# Refining a nanobody against NusG

The target is the bacterial transcription antitermination protein NusG.

Target sequence: MEKSWYVVHTYSGYENKVKTNLEKRVETMGMTDKIFRILVPMEEETEVKNGQKKTAMKKVFPGYVLAEMVMTDDSWYVVRNTPGVTGFVGSTAPIKTDSAAS

Starting nanobody, numbered sequentially like the target: QVQLQESGGGLVQAGGSLRLSCTASGRTSSIIIMGWFRQAPGKDREFVAAITWSNGSTDNAGSVKGRFTISRDNAKNTVYLQMNSLKPEDTAVYYCAAALVGHDAINPLRIYWGQGTQVTVSS

Backbone model:
């Protein structure tokens, strides 16, 4: 199985907790060769308050976390049982990942 | 890199329906999630609905659950928002958004936005 991106649903508001907890579980459960990156969809937003420019990272898609992983029974189990995870989105069909130069 | 074009907005009476479309062009093979957001005057942009590109799984904001349906046509790189039982409170500019994974090792997640389409619901 090749490395692919998968969409993981969480309870809304738990995205960062899931990311942190899953990162720890990857290390403690020996999944560093199967689970690689975990991302929360975020965007930089610039606000102007009192004529001052402020920049903050804002979540865009609530309840979504992205995991770059090789799908196996063991890696699936680690992700699925991370506190705050409600499941993989739909079936576990991989998101097609292309390595392309920009 | 990815461009999103919304269409289908307009003026409609309360209780009516509209269907919005958003077509993605450019480097679309890395799209993971597409969704709809809306912004009424003087308010923050709010999440409406999202669809996972690979398998069609959907999620809706509670305020539109049961009334709005997001769907996709992968062959056309297009998502739709079917809006039924429209209320004056649904009046807003509706934006399409896409989340993509690119090649950048430092920050591979990118979010692209459309220009928006106006929906106005009269009482």
């Amino acid at each position: 199985m090749e490395k692919s991106w998968y969409v993981v649903h969480t309870y809304s508001g738990y995205e960062n907790k899931v990311k942190t907890n899953l990162e720890k579980r990857v290390e403690t459960m020996g999944m560093t060769d199967k689970i690689f990156r975990i991302l929360v969809p975020m965007e930089e937003e610039t606000e102007v308050k009192n004529g001052q420019k402020k920049t903050a990272m804002k979540k865009v898609f609530p309840g979504y976390v992205l995991a770059e992983m090789v799908m196996t029974d063991d890696s699936w189990y680690v992700v699925r049982n991370t506190p705050g995870v409600t499941g993989f989105v739909g079936s576990t069909a991989p998101i097609k990942t292309d390595s392309a130069a920009s | 890199q990815v461009q999103l074009q919304e269409s289908g907005g307009g003026l409609v009476q309360a209780g009516g329906s509209l269907r919005l479309s958003c077509t993605a062009s450019g480097r679309t093979s890395s799209i993971i999630i597409m969704g709809w957001f809306r912004q009424a005057p003087g308010k923050d942009r709010e999440f409406v609905a999202a669809i996972t590109w690979s398998n069609g799984s959907t999620d809706n904001a509670g305020s539109v659950k049961g009334r709005f349906t997001i769907s996709r046509d992968n062959a056309k790189n297009t998502v739709y928002l079917q809006m039924n039982s429209l209320k004056p409170e649904d009046t807003a500019v509706y934006y399409c958004a896409a989340a993509l994974v690119g090649h950048d090792a430092i920050n591979p997640l990118r979010i692209y936005w459309g220009q928006g389409t106006q929906v106005t619901v009269s009482s």

All structures and binding effects here are computed, not measured.

## Candidate 1

The binder receives S29→G in CDR1, N55→I in CDR2 and A99→H in CDR3. S29 grazes target K96 and D98, N55 grazes target V89 and G90, and A99 rests on target F61.

Against the target, this variant shows a large predicted loss in affinity, so the starting nanobody remains the current lead. No reliable pose emerges; histidine may be too bulky beside F61.

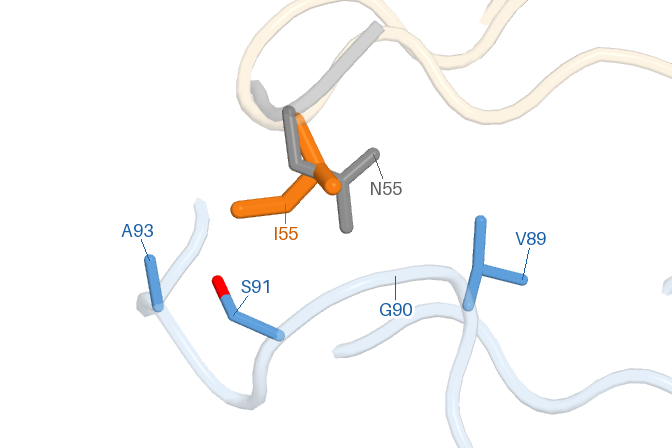
N55→I overlaid on the earlier pose near target V89 and G90, with the old side chain gray, the new orange and target residues blue. Each close-up shows one of several predicted models, with close polar atoms joined by dashes; some don't hold up in repeat predictions, and the text doesn't count them.

## Candidate 2

I33→D and G35→L alter CDR1, and I111→R alters CDR3. I33 lies against target F61 and Y64, G35 brushes F61, and I111 meets target M42 and V60.

Relative to the current lead, these replacements make the predicted interaction much weaker and are dropped. The pose is uncertain, but charges probably suit these nonpolar contacts poorly.

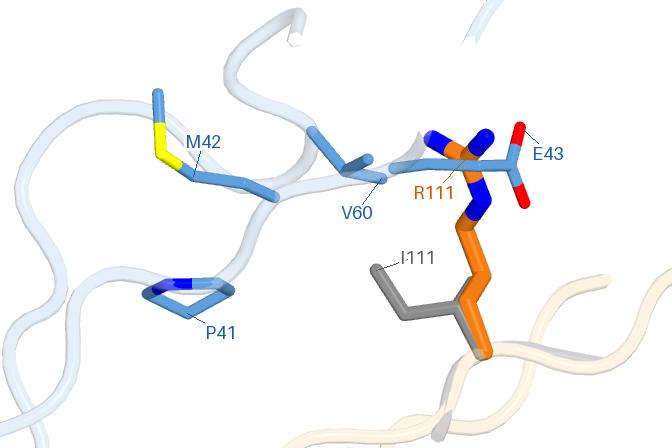
I111→R overlaid on the earlier pose, beside target M42, E43 and V60.

## Candidate 3

N55→Y and D59→R in CDR2 join V101→E in CDR3. N55 skims target V89 and G90, D59 touches target Y64, and V101 touches target W5.

If these replacements are made, binding is likely to be poorer, so the lead stands. Y55 settles against V89 and G90, R59 hydrogen-bonds to target H9, and E101 bonds to W5 and forms a salt bridge with target R37. These gains do not explain the loss, though stripping water from charged groups may be costly.

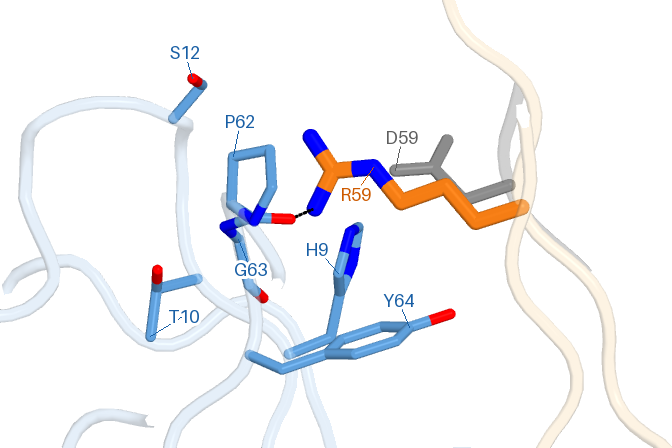
D59→R beside target H9 and Y64.

## Candidate 4

S57→L and D59→F in CDR2 accompany A97→E in CDR3. S57 touches target V89 and bonds to the target's G90 backbone, D59 meets target Y64, and A97 grazes target F61.

In this variant, the modelled association is far weaker than in the current lead, which stays. No dependable pose results; a charge near F61 is one possible cause.

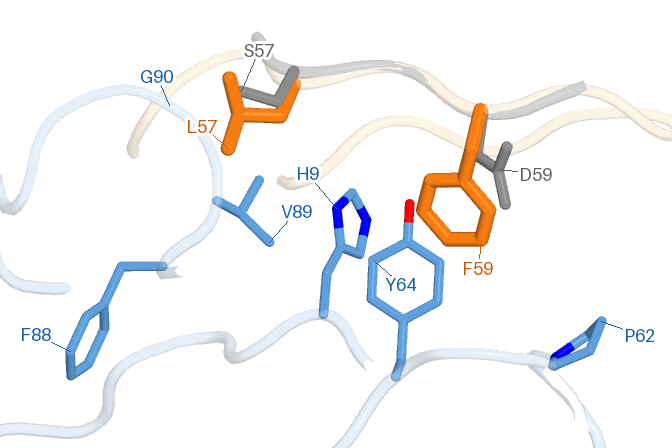
D59→F and S57→L overlaid on the earlier pose, near target Y64 and V89.

## Candidate 5

CDR1 takes I32→F and I33→S. I32 contacts target L66 and I95, while I33 contacts target F61 and Y64.

Predicted target engagement is comparable to the current lead's, and neither replacement is kept. The pose shifts: F32 reaches target V7 and Y64, and S33 retains both aromatic partners while hydrogen-bonding to Y64. Binder W113 loses target E43, perhaps offsetting the gains.

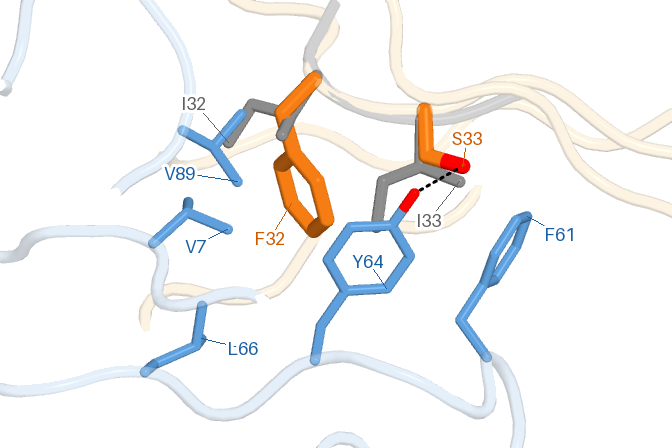
I32→F and I33→S near target V7, F61 and Y64, with the old binder overlaid on the new pose.

## Candidate 6

S29→L and I32→L in CDR1 come with L109→E in CDR3. S29 brushes target K96 and D98, I32 meets target L66 and I95, and L109 rests on target P41.

For the complex, this combination is predicted to reduce affinity and is discarded. Without a trustworthy pose, a mismatch between glutamate and nonpolar P41 remains a guess.

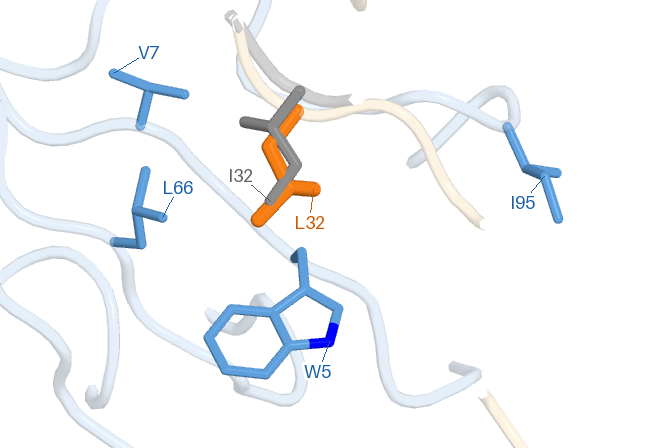
I32→L among target W5, V7, L66 and I95.

## Candidate 7

T52→V and N55→S change CDR2, and N107→P changes CDR3. T52 touches target V89, N55 skims target V89 and G90, and N107 has no steady partner.

This variant shows a predicted gain in affinity for the target and becomes the current lead. V52 spans target V7, Y64 and V89, while S55 and P107 add no contacts. Binder I32 also gains V7, and binder H103 gains target K3 and S4. Exchanging threonine's hydroxyl for a methyl plausibly suits this hydrophobic patch, though no replacement is tested alone.

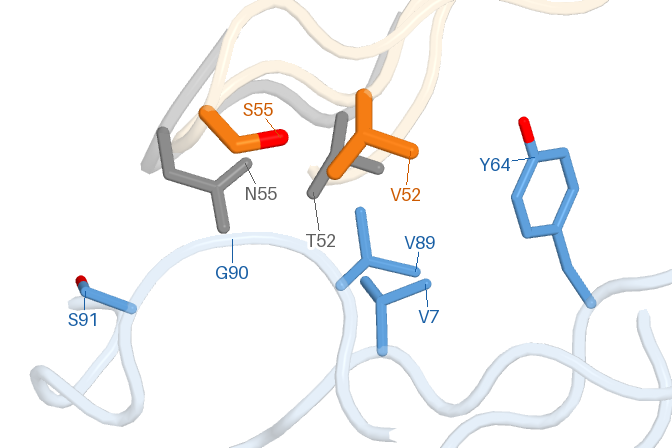
T52→V and N55→S near target V7, Y64 and V89.

## Candidate 8

CDR3 takes R110→T and I111→F. R110 bonds to the target's A101 backbone and touches its S102; I111 sits against target P41 and V60.

Compared with the current lead, the pair weakens the computed interaction and is dropped. F111 additionally reaches target M42, E43 and F61, but T110 has no steady contact, and binder H103 loses packing against target W5 and E68. Those losses may outweigh the ring's broader coverage.

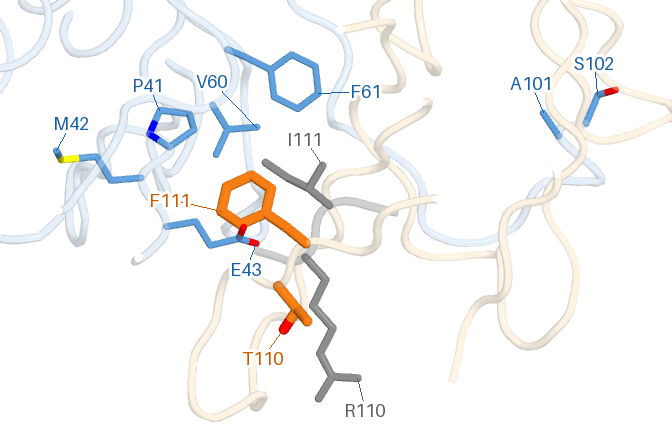
I111→F and R110→T with target P41, V60, A101 and S102.

## Candidate 9

G102→D, A105→G and I111→L all fall in CDR3. G102 grazes target W5, R37 and D98, A105 has no stable contact, and I111 meets target P41 and V60.

With these replacements, binding is expected to be much poorer, so the lead stays. D102 finds no steady partner, G105 brushes R37, and L111 trades P41 for target M42 and E43. Binder H103 loses its hydrogen bond to target E68, suggesting a disturbed loop.

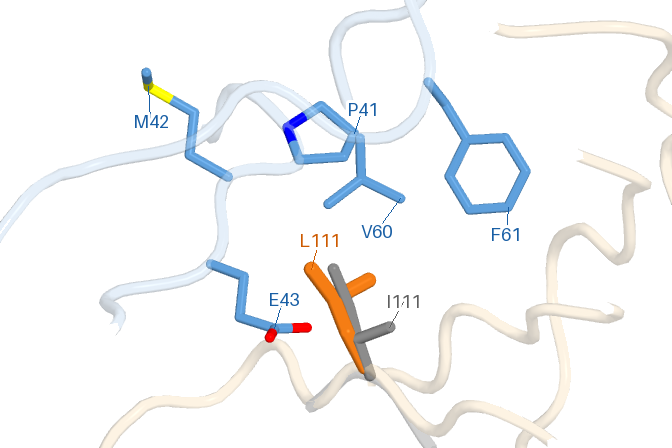
I111→L beside target M42, E43 and V60.

## Candidate 10

T58→I in CDR2 is paired with A105→G in CDR3. T58 only skims target Y64, and A105 has no lasting contact.

The variant's predicted hold is far weaker than the current lead's, and it is discarded. Neither new residue engages steadily, while binder I32 loses target V7 and binder H103 loses target K3 and S4. Both candidates carrying A105→G lose the V7 and K3 contacts, hinting at an indirect effect on loop shape.

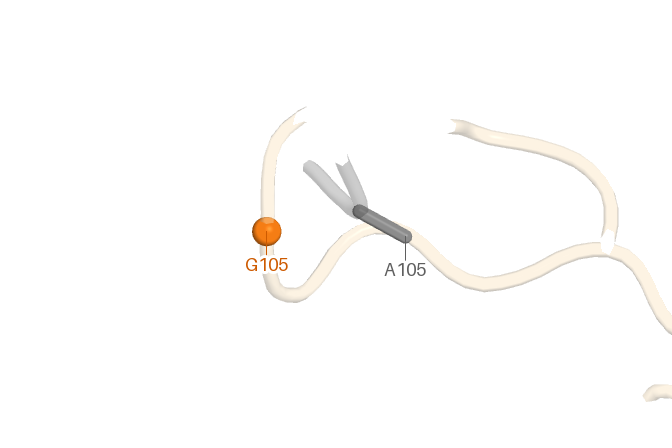
A105→G, with the old binder overlaid on the new pose.

## Candidate 11

I33→E in CDR1 accompanies S54→W in CDR2. I33 lies against target F61 and Y64, and S54 grazes target I95.

Computed target engagement is greatly reduced relative to the current lead, which is retained. No reliable pose emerges. Serine at binder position 33 is tolerated in candidate 5, whereas both acidic variants fare badly, so charge may be the problem; the bulky tryptophan could also contribute.

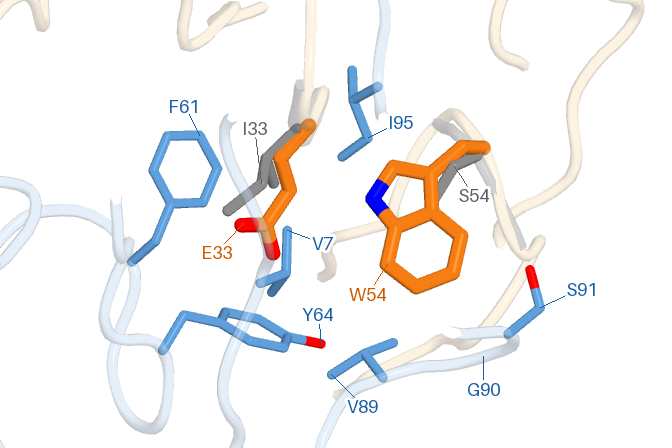
I33→E and S54→W overlaid on the earlier pose, near target F61, Y64 and I95.

## Candidate 12

S57→H in CDR2 joins G102→T and D104→R in CDR3. S57 brushes target V89 and G90, G102 skims target W5, R37 and D98, and D104 touches target S99.

For the complex, this set is predicted to enhance affinity, and it becomes the current lead. H57 nestles against target H9, Y64 and V89, hydrogen-bonding to Y64. T102's backbone bonds to W5, and R104 bonds to the D98 backbone. Binder S54 and S55 gain bonds to the target backbone at S91 and V89. The benefit may be shared across both loops.

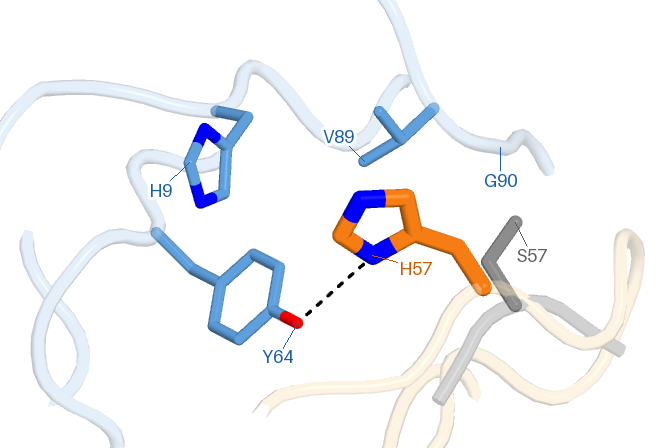
S57→H among target H9, Y64 and V89.

## Candidate 13

L100→S and I106→G replace two CDR3 residues that have no steady target contact.

The variant shows a computed gain in affinity and is carried forward as the current lead. S100 still has no steady partner, but the backbones of binder G106 and R104 now hydrogen-bond to target R37. Smaller residues may let the loop bend toward that arginine.

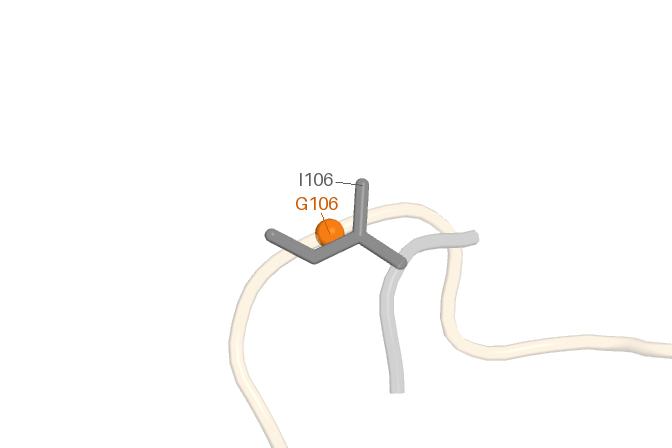
I106→G, with no target residue close enough to draw.

## Candidate 14

G35→N, S55→L and A97→G alter CDR1, CDR2 and CDR3 respectively. G35 and A97 graze target F61, while S55 bonds to the target's V89 backbone.

Relative to the current lead, the trio makes the modelled interaction much weaker and is dropped. N35 touches F61 and bonds to the target's V60 backbone, L55 trades serine's bond for packing against target V89 and I95, and G97 disengages. Binder framework residue F37 loses F61, possibly through crowding.

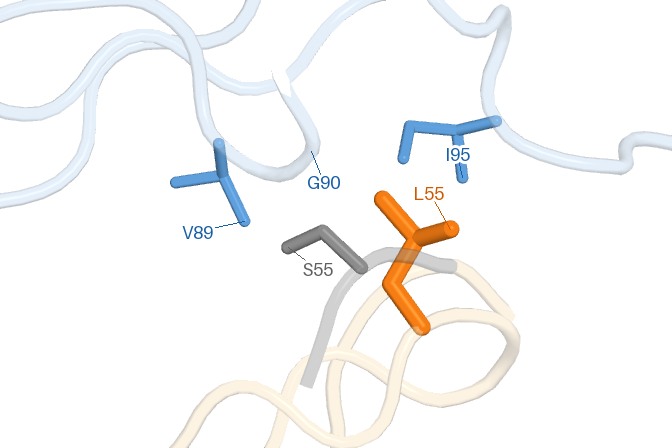
S55→L beside target V89, G90 and I95.

## Candidate 15

H57→Y in CDR2 comes with T102→G and H103→N in CDR3. H57 contacts target H9, Y64 and V89, and T102 bonds to target W5. H103 touches target K3, S4, W5 and I95 and hydrogen-bonds to target R37 and E68.

If these replacements are made, binding is expected to be far poorer, so the lead stands. In a shifted pose, Y57 lies along target V89, G90 and S91, while G102 and N103 lack steady contacts. Losing both histidine networks probably contributes.

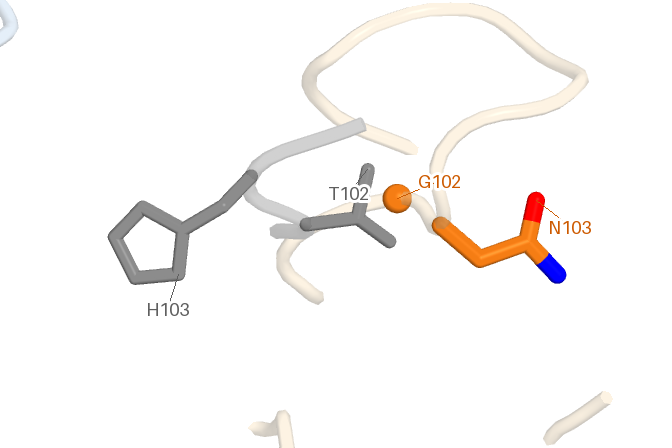
H103→N and T102→G, with the old binder overlaid on the new pose.

## Candidate 16

S54→Q and H57→T in CDR2 accompany H103→Y in CDR3. S54 bonds to the target's S91 backbone, H57 to target Y64, and H103 to target R37 and E68.

In this variant, predicted binding is much weaker than in the current lead, which stays. Q54 touches target I95, and T57 keeps only target V89. Y103 packs widely and bonds to target T97 and the target's W5 backbone, apparently without making up for the four original bonds.

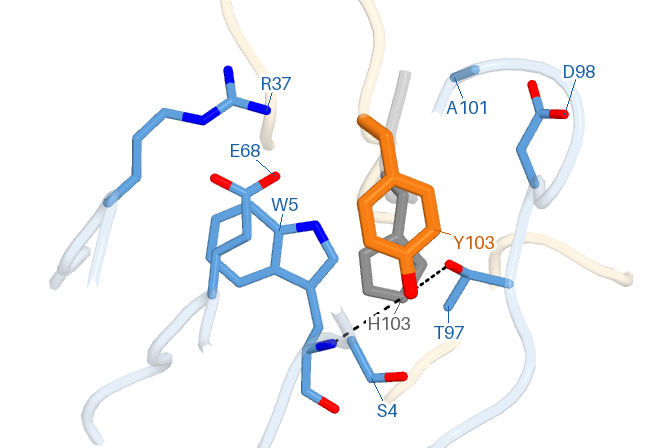
H103→Y near target W5, E68 and T97.

## Candidate 17

CDR3 takes V101→S and L109→F. V101 rests on target W5, and L109 on target P41.

Modelled target engagement falls far below the current lead's, and neither replacement is kept. The pose shifts: F109 spreads over target L39, V40, P41 and L66, S101 disengages, and binder I32 loses target W5 and V7. The larger ring may displace the binder while serine gives up a hydrophobic contact.

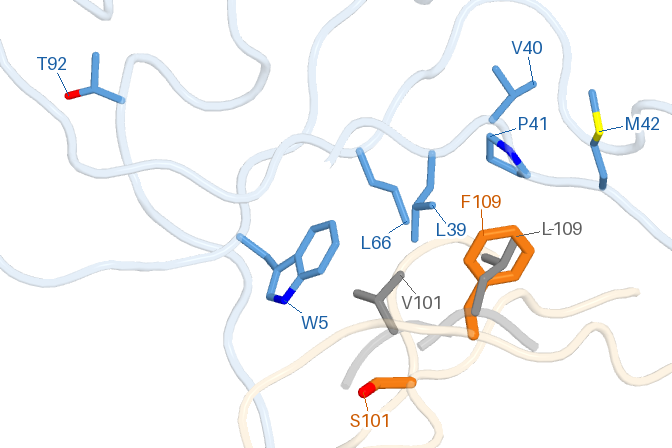
L109→F and V101→S with target W5, L39, P41 and L66.

## What the predictions favor

The best design is candidate 13, predicted to bind far better than the start. It carries T52→V, N55→S, S57→H, L100→S, G102→T, D104→R, I106→G and N107→P.

Final sequence: QVQLQESGGGLVQAGGSLRLSCTASGRTSSIIIMGWFRQAPGKDREFVAAIVWSSGHTDNAGSVKGRFTISRDNAKNTVYLQMNSLKPEDTAVYYCAAASVTHRAGPPLRIYWGQGTQVTVSS

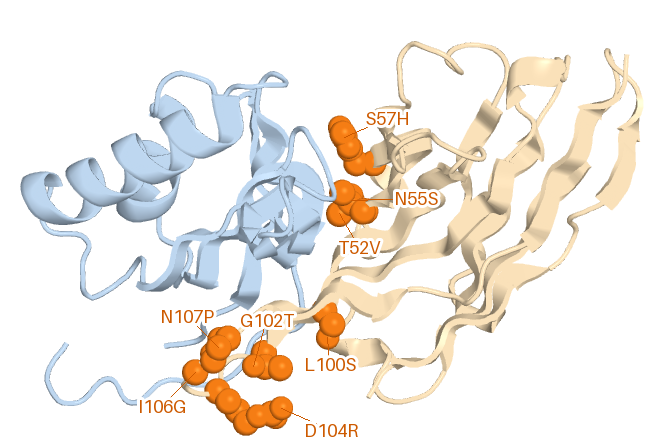
The final complex, with the target pale blue, the binder pale orange and changed side chains as orange spheres.

The predictions favor nonpolar cover for the target's strands: binder I32, I33, V52 and V101 collectively meet target W5, V7, Y64 and V89. The target's V60–P62 loop takes binder F37, F47, I111 and W113, with small binder residues at 35, 50, 97 and 99 leaving room for target F61.

Hydrogen bonds complete the fit. The favored binder has serines at 54 and 55 facing target backbone, histidines at 57 and 103 bonding to target Y64 and E68, and a glycine at 106 whose backbone reaches target R37. Binder R45 and W113 hold target E43.

Because replacements come in groups, individual preferences remain inferences. The predictions discourage acidic residues at binder positions 33, 101 and 109, bulky ones at 35, 54 and 55, glycine at 105, and replacing I111 or either histidine, even when the newcomer makes more contacts of its own.